The target is the cobalamin biosynthesis protein CbiX from Nitrospirales.

Target sequence: MKALVMIAHGSRREEANAEFIALVGQVKTAVGSKCDFVEHCFLEIASPSLAEAIEHMIENGATYISIFPYFLNSGNHVLRDLPEIADRLTRQYPDCTITLLPYFGTFKGIAELISRHIPGNT

Starting nanobody (both chains are numbered sequentially): QVQLVESGGGSVQAGGSLRLSCAASGRTLSDYSVAWFRQAPGKERENVAVIKSRDGETYYAESVKGRFTISRDNAKNTVYLQMNSLKPEDTAVYYCAALNLRDKSEPPKRRGYYWGQGTQVTVSS

Predicted starting complex, target first:
């Protein structure tokens, strides 16, 4: 079974975390049958962690897990840390395929999306 | 260590039914999430059904939803896979597996599945 986990940094502000969780719910609807499971997690501060979320999805039957980093910019520390965590989880769960996807800021459509929301075409 | 023995495989015509059994020894199977996997020749192993530890919540691969039912009999320490409306594409070796997530204190110990030996299911058209 196929799973998507979306990861954000995590915030002490619960409202920021709730905004991300709501987005993940919308993504779950949008991906439809592409994924059997869609869950959120946080790098720090908030629960669940990436490891906790992946273990939960494995327990539900996921064997193909994609990690989507919800970050706009490449912080070298964060991008290094995510590959290291994904690599460790791959070694811990050799019966699963765990794939780290490109981070959100690399998406081709971002500039177009921003452009559509700029006032001036009335 | 949990030891798993599958049984109930065999040959059946398309549209037929089979019930696979997974009997456990050495441990109480209800303490594990138990899965059925299958592997056809030349294909990757796929998870087709899961019954979770304790609460008994179940999950199914889309390819088997509505046709396969996973269940547990705690008195017999056994998990079943009822396979109905069988198709030729269901032909595979079926494996029972118990998921080990409870040993998180020892990093060298592998987390993952304890596997049975497998049982062959053949569905002829």
């Amino acid at each position: 079974m196929k799973a998507l986990v979306m990861i954000a940094h995590g915030s002490r502000r619960e409202e920021a975390n709730a905004e991300f969780i709501a987005l993940v719910g919308q993504v779950k609807t949008a991906v439809g049958s592409k994924c059997d499971f869609v869950e959120h997690c946080f790098l720090e501060i908030a629960s669940p962690s990436l490891a906790e979320a992946i273990e939960h999805m494995i327990e539900n039957g996921a064997t193909y897990i994609s990690i989507f980093p919800y970050f706009l910019n490449s912080g070298n520390h964060v991008l290094r840390d995510l590959p290291e965590i994904a690599d460790r989880l791959t070694r811990q769960y050799p019966d699963c395929t765990i794939t780290l996807l490109p981070y959100f800021g690399t998406f081709k459509g971002i500039a177009e999306l921003i452009s559509r929301h700029i006032p001036g075409n009335t | 260590q949990v030891q798993l023995v599958e049984s109930g495989g065999g040959s059946v015509q398309a549209g037929g039914s089979l019930r696979l059994s997974c009997a456990a020894s050495g441990r109480t199977l209800s303490d594990y999430s138990v899965a059925w996997f299958r592997q056809a020749p030349g294909k990757e192993r796929e998870n087709v059904a899961v019954i979770k530890s304790r609460d008994g919540e179940t999950y199914y691969a889309e390819s088997v939803k509505g046709r396969f039912t996973i269940s547990r009999d705690n008195a017999k320490n056994t998990v079943y896979l009822q396979m109905n409306s069988l198709k030729p594409e269901d032909t595979a070796v079926y494996y029972c597996a118990a998921l080990n997530l409870r040993d998180k204190s020892e990093p060298p110990k592998r987390r993952g599945y304890y596997w049975g030996q497998g049982t062959q299911v053949t569905v002829s058209s």

All structures and binding effects here are computed predictions, with no experimental measurements behind them.

## Round 1: S53L + G112S

Binder Ser53, in CDR2, grazes target Glu59, while Gly112, in CDR3, brushes Tyr93 and Asp95. The pair of swaps is expected to help and becomes the baseline.

Leu53 makes no lasting contact, and Ser112 only skims target Pro94 and Asp95. Nearby, binder Arg110 settles against Pro94 and Arg111 gains a hydrogen bond to Tyr93, although Leu101 leaves that ring. Replacing flexible glycine may steady CDR3, but neither swap is tested alone.

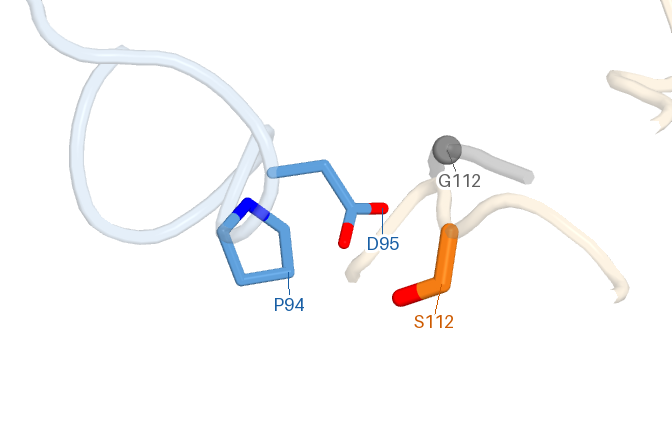
G112S near target Pro94 and Asp95, with the old side chain gray, the new one orange and target residues blue. Dashes in these pictures mark polar contacts in a single prediction; the description keeps to bonds found in a majority of the models.

## Round 2: L101I + K109G

In CDR3, Leu101 rests on target Glu59 and Lys109 lightly touches Gln92. These swaps are also expected to help, and both join the baseline.

Ile101 spans target Glu55, Glu59 and Tyr93, Gly109 hydrogen-bonds to Gln92 through its backbone, and binder Arg102 gains a salt bridge to Glu59. Isoleucine's branched shape may suit the aromatic ring and the glutamates' carbon stems, while glycine may let the loop approach more closely.

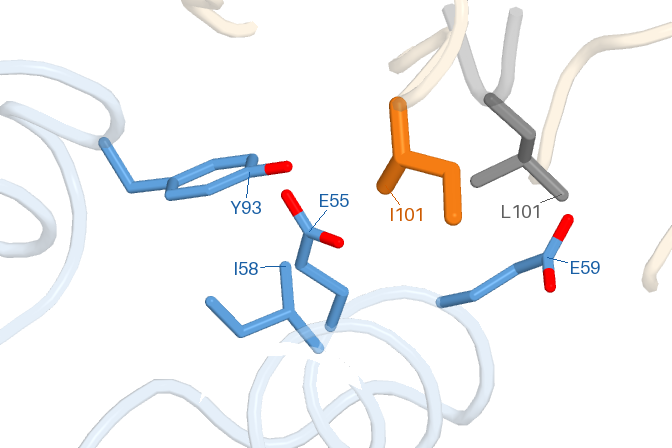
L101I with target Glu55, Ile58, Glu59 and Tyr93, the old binder overlaid on the new pose.

## Round 3: L99A + I101L

Binder Leu99, in CDR3, just reaches target Ile58, and Ile101 covers Glu55, Glu59 and Tyr93. The change is expected to hurt badly, so the baseline stays.

Ala99 loses contact, and Leu101 trades Glu55 for Ile58. Despite new framework contacts, binder Gly109 and Arg111 lose their backbone bonds to Gln92, and Arg110 leaves Pro94. Leu99 may support the loop more than its faint contact suggests.

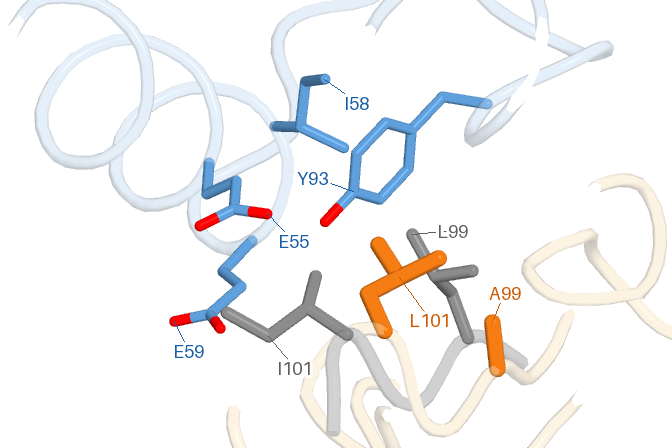
L99A + I101L with target Glu55, Ile58, Glu59 and Tyr93.

## Round 4: R110Q + R111I

Binder Arg110 lies against target Pro94. Arg111 forms a salt bridge with Glu55, bonds backbone to backbone with Gln92, and both hydrogen-bonds to and leans on Tyr93. Replacing them is expected to hurt greatly.

Neither new residue holds the target, and the nanobody shifts position. Arginine's long stem and charged tip probably help tie the target's acidic helix to the loop around Tyr93, a job isoleucine cannot do at 111.

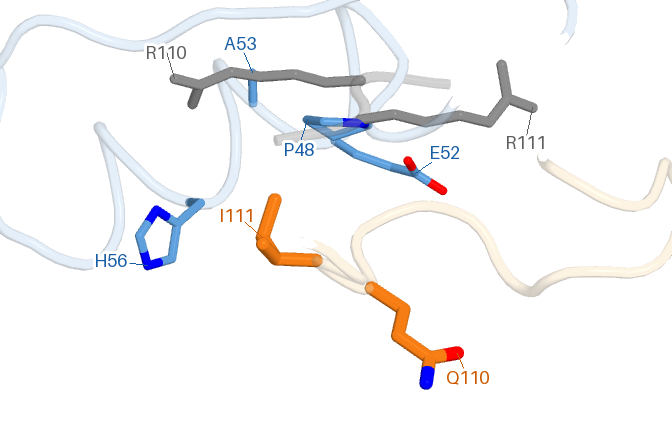
R110Q + R111I with target Pro48, Glu52, Ala53 and His56, the old binder overlaid on the new pose.

## Round 5: I101S + G109T

Binder Ile101 sits against target Glu55, Glu59 and Tyr93, and the Gly109 backbone bonds to Gln92. This combination is expected to hurt.

Thr109 keeps that bond, but Ser101 only grazes Glu59. Binder Arg102 switches from Glu59 to Glu55, Arg111 loses its salt bridge, and Glu62 comes near the like-charged target Asp36. Serine is probably too small to fill isoleucine's place.

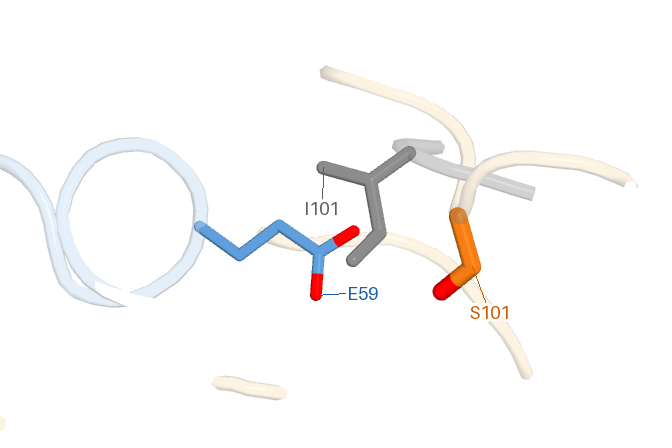
I101S beside target Glu59, the old binder overlaid on the new pose.

## Round 6: S33G + R110K

Binder Ser33, in CDR1, hydrogen-bonds to the backbone of target Glu59, and Arg110 rests on Pro94. Together the swaps are expected to hurt severely.

No reliable binding arrangement emerges, so new contacts cannot be read. Glycine lacks serine's hydroxyl and lysine lacks arginine's flat tip, and either loss could matter.

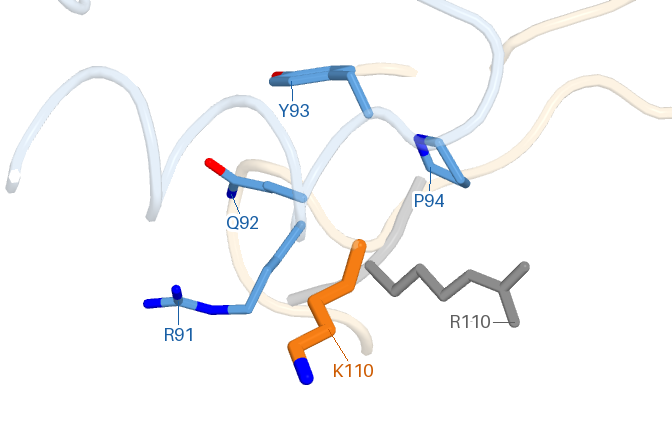
R110K with target Arg91, Gln92, Tyr93 and Pro94, the variant overlaid on the earlier design's pose.

## Round 7: I101R + S112T

Binder Ile101 touches target Glu55, Glu59 and Tyr93, while Ser112 skims Pro94 and Asp95. The model expects these swaps to hurt.

Thr112 presses against Pro94, but Arg101 merely brushes Glu59. Binder Arg102 and Arg111 rearrange their salt bridges, and Lys52 stops leaning on Glu59 and Asn60. Despite the acidic surroundings, position 101 seems to need a close fit more than a positive charge.

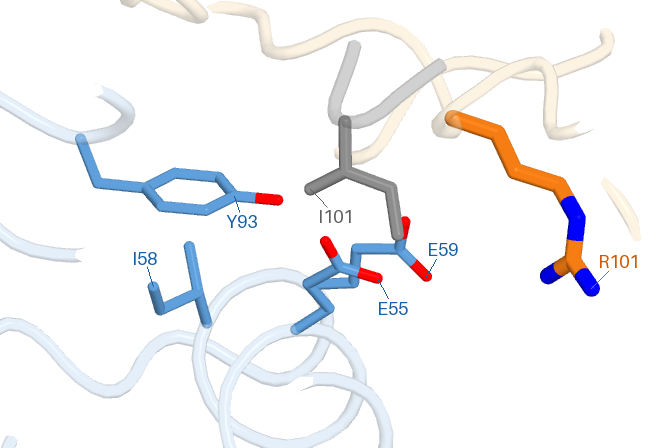
I101R with target Glu55, Ile58, Glu59 and Tyr93.

## Round 8: I101L + S112G

These swaps restore starting residues where Ile101 meets target Glu55, Glu59 and Tyr93 and Ser112 brushes Pro94 and Asp95. Going back is expected to hurt.

Both positions keep their partners, so their own contacts do not explain the result. Elsewhere, hydrogen bonds vanish from binder Glu62 to Asp36, Gly109 to Gln92 and Arg111 to Tyr93, perhaps because CDR3 is looser.

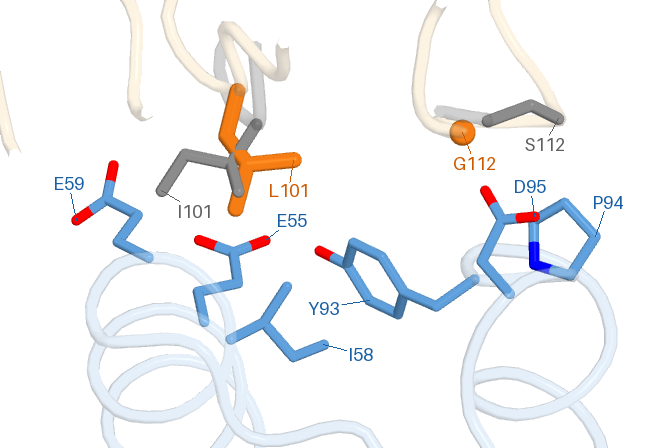
I101L + S112G with target Glu55, Glu59, Tyr93, Pro94 and Asp95.

## Round 9: Y59M + I101F

Binder Tyr59, in CDR2, lies against target Phe37 and Asn60, and Ile101 against Glu55, Glu59 and Tyr93. The pair is expected to hurt a great deal.

The complex cannot be modelled with confidence. Methionine gives up a flat ring at one site, while phenylalanine may crowd the other.

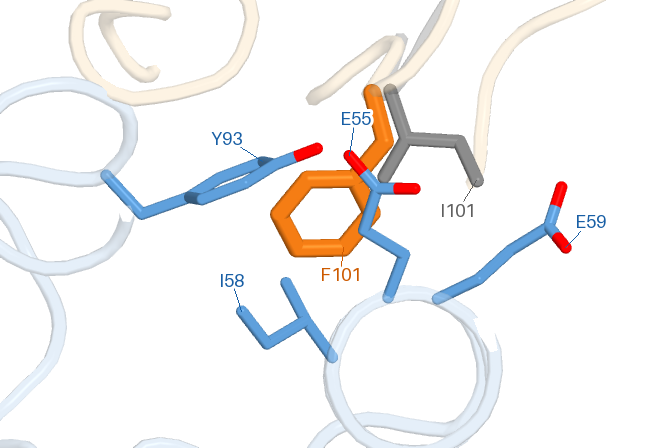
I101F with target Glu55, Ile58, Glu59 and Tyr93, the variant overlaid on the earlier design's pose.

## Round 10: S33D + R110T

Binder Ser33 bonds to the target's Glu59 backbone, and Arg110 covers Pro94. Here the change is expected to hurt heavily.

The nanobody's placement becomes uncertain. Aspartate would bring negative charge toward an acidic helix, and threonine may be too short to reach Pro94.

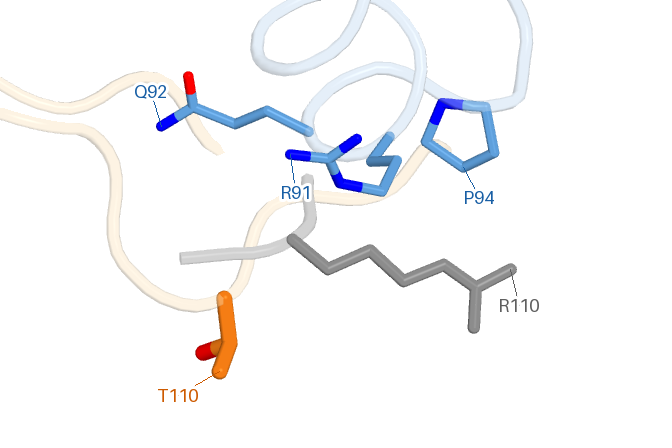
R110T with target Arg91, Gln92 and Pro94, the variant overlaid on the earlier design's pose.

## Round 11: V50A + Y59W

In CDR2, Val50 nestles against target Met1, Asn60 and Gly61, and Tyr59 meets Phe37 and Asn60. Swapping both is expected to hurt sharply.

No dependable pose is found. Alanine may leave a gap, and tryptophan, though aromatic, may be too large.

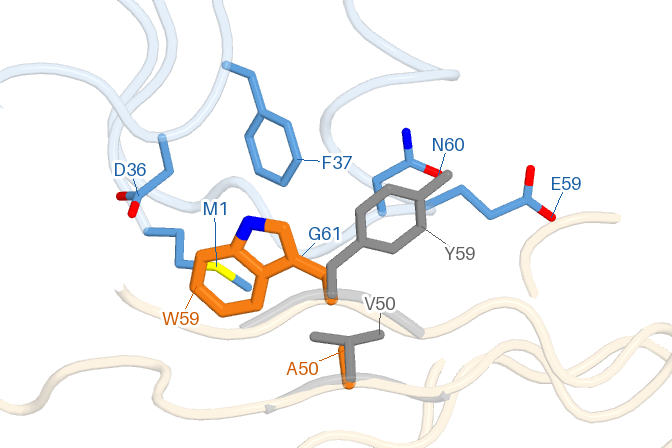
V50A + Y59W with target Met1, Phe37, Asn60 and Gly61, the variant overlaid on the earlier design's pose.

## Round 12: V50G + K52Y

Binder Val50 contacts target Met1, Asn60 and Gly61. Lys52, also in CDR2, runs along Glu59 and Asn60 and hydrogen-bonds to the latter. This variant is expected to hurt binding substantially.

The model again settles on no trustworthy arrangement. Glycine removes valine's packing surface, and tyrosine removes a flexible, positive side chain that plausibly suits the acidic helix.

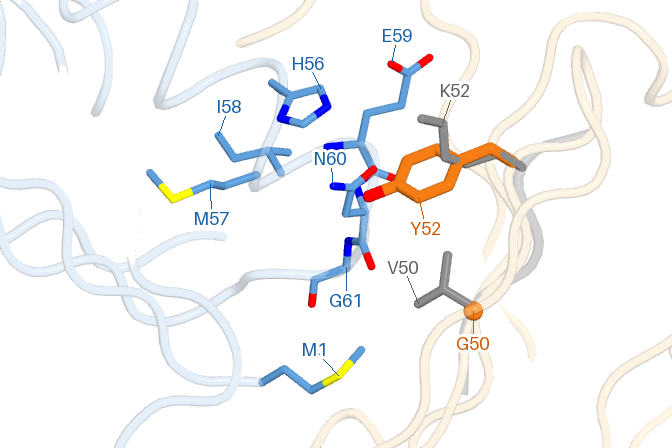
V50G + K52Y with target Met1, Glu59, Asn60 and Gly61, the variant overlaid on the earlier design's pose.

## Round 13: I101L + R102K

Binder Ile101 spans target Glu55, Glu59 and Tyr93, and Arg102 forms a salt bridge with Glu59. Both swaps are chemically conservative, and together they are expected to hurt.

Leu101 retains only Glu59, Lys102 finds no stable partner, and binder Arg111 loses its bridge to Glu55. Charge alone appears insufficient at 102, where arginine's reach may matter.

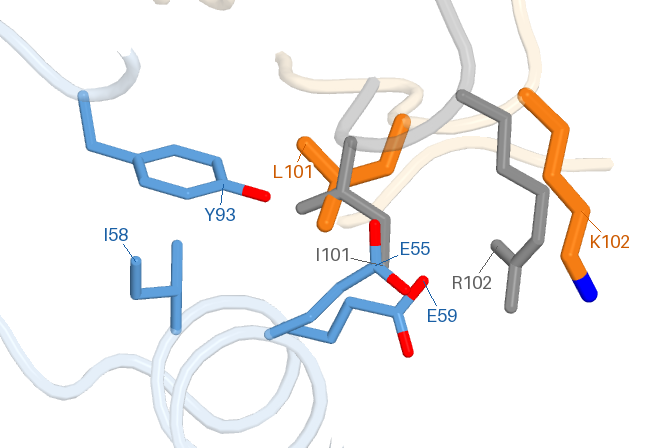
I101L + R102K with target Glu55, Ile58, Glu59 and Tyr93.

## Round 14: I101Y + R110Y

Tyrosines replace binder Ile101, which touches target Glu55, Glu59 and Tyr93, and Arg110, which touches Pro94. They are expected to hurt considerably.

Tyr110 lies against both Arg91 and Pro94, but Tyr101 keeps only Glu59. Binder Arg102 loses its salt bridge and Gly109 its bond to Gln92. The rings may displace CDR3, and covering Pro94 evidently does not compensate.

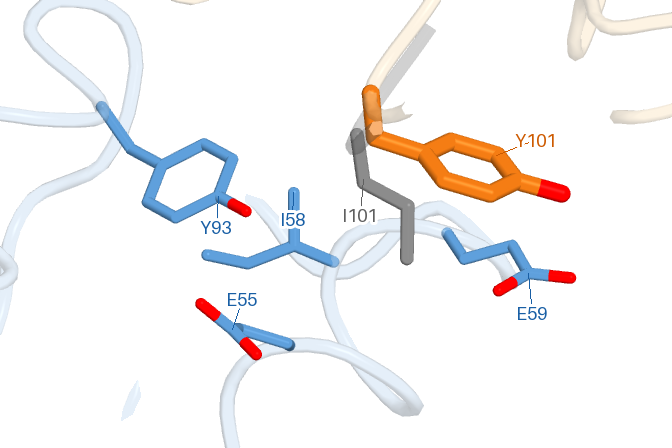
I101Y with target Glu55, Ile58, Glu59 and Tyr93.

## Round 15: I101L + Y113R

Binder Ile101 rests on target Glu55, Glu59 and Tyr93. Tyr113, in CDR3, lies against Asp95 and bonds to it through its backbone. The swaps are expected to hurt markedly.

Leu101 loses Glu59. Arg113 keeps the backbone bond but neither packs against Asp95 nor forms a salt bridge, and more distant contacts with Met1, Asp36 and Asn60 fall away. I101L accompanies milder setbacks in rounds 8 and 13, which suggests that the lost tyrosine ring matters.

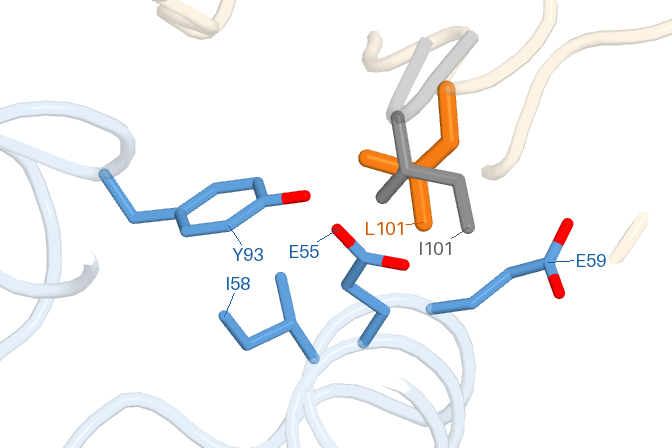
I101L with target Glu55, Ile58, Glu59 and Tyr93.

## Round 16: V50I + Y59E

Binder Val50 fits against target Met1, Asn60 and Gly61, and Tyr59 against Phe37 and Asn60. This pair is expected to hurt severely.

No credible pose results. Isoleucine may overfill valine's space, while glutamate would put a charge against the target's Phe37 ring.

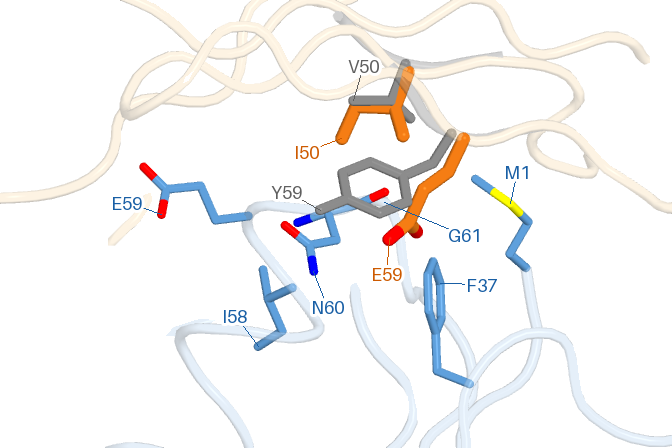
V50I + Y59E with target Met1, Phe37, Asn60 and Gly61, the variant overlaid on the earlier design's pose.

## What the target wants

The best design is the baseline from round 2, carrying S53L + L101I + K109G + G112S. It is predicted to bind far better than the start, with a confidently modelled interface.

Final sequence: QVQLVESGGGSVQAGGSLRLSCAASGRTLSDYSVAWFRQAPGKERENVAVIKLRDGETYYAESVKGRFTISRDNAKNTVYLQMNSLKPEDTAVYYCAALNIRDKSEPPGRRSYYWGQGTQVTVSS

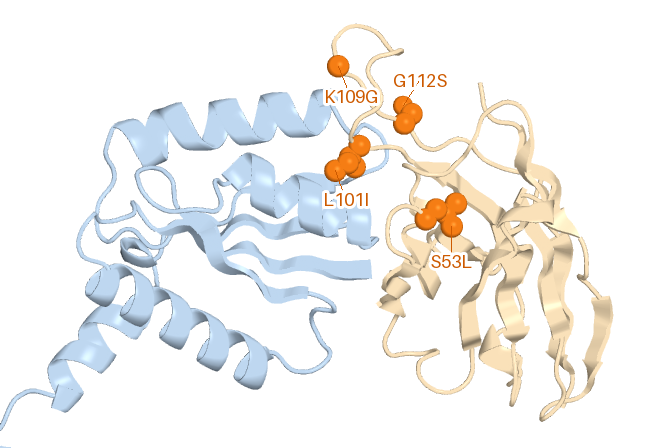
The whole final complex, with the target pale blue, the binder pale orange and side chains that differ from the start shown as orange spheres.

Because every swap comes paired, preferences at single positions are inferences. The predictions favor a CDR3 that links the target's Glu55 and Glu59 helix to its Gln92 to Asp95 stretch. That means compact, branched isoleucine at binder position 101, arginines at 102 and 111 for the glutamates, arginine at 110 against Pro94 and tyrosine at 113 against Asp95. Leu99, Gly109 and Ser112 may help shape the loop.

Around target Met1, Phe37 and Glu59 to Gly61, the predictions favor keeping the binder's Ser33 hydroxyl, small hydrophobic Val50, long positive Lys52 and aromatic Tyr59, since every variant altering any of them loses a reliable pose. Binder framework residues Phe37, Glu44, Asn47, Ala61 and Glu62 also make contact but are untested.

The predictions disfavor tiny, charged or aromatic residues at 101, lysine as a stand-in for arginine, resizing Val50, and new acidic side chains at 33 or 59. Adding positive charge beside a target carboxylate does not appear to make up for lost packing.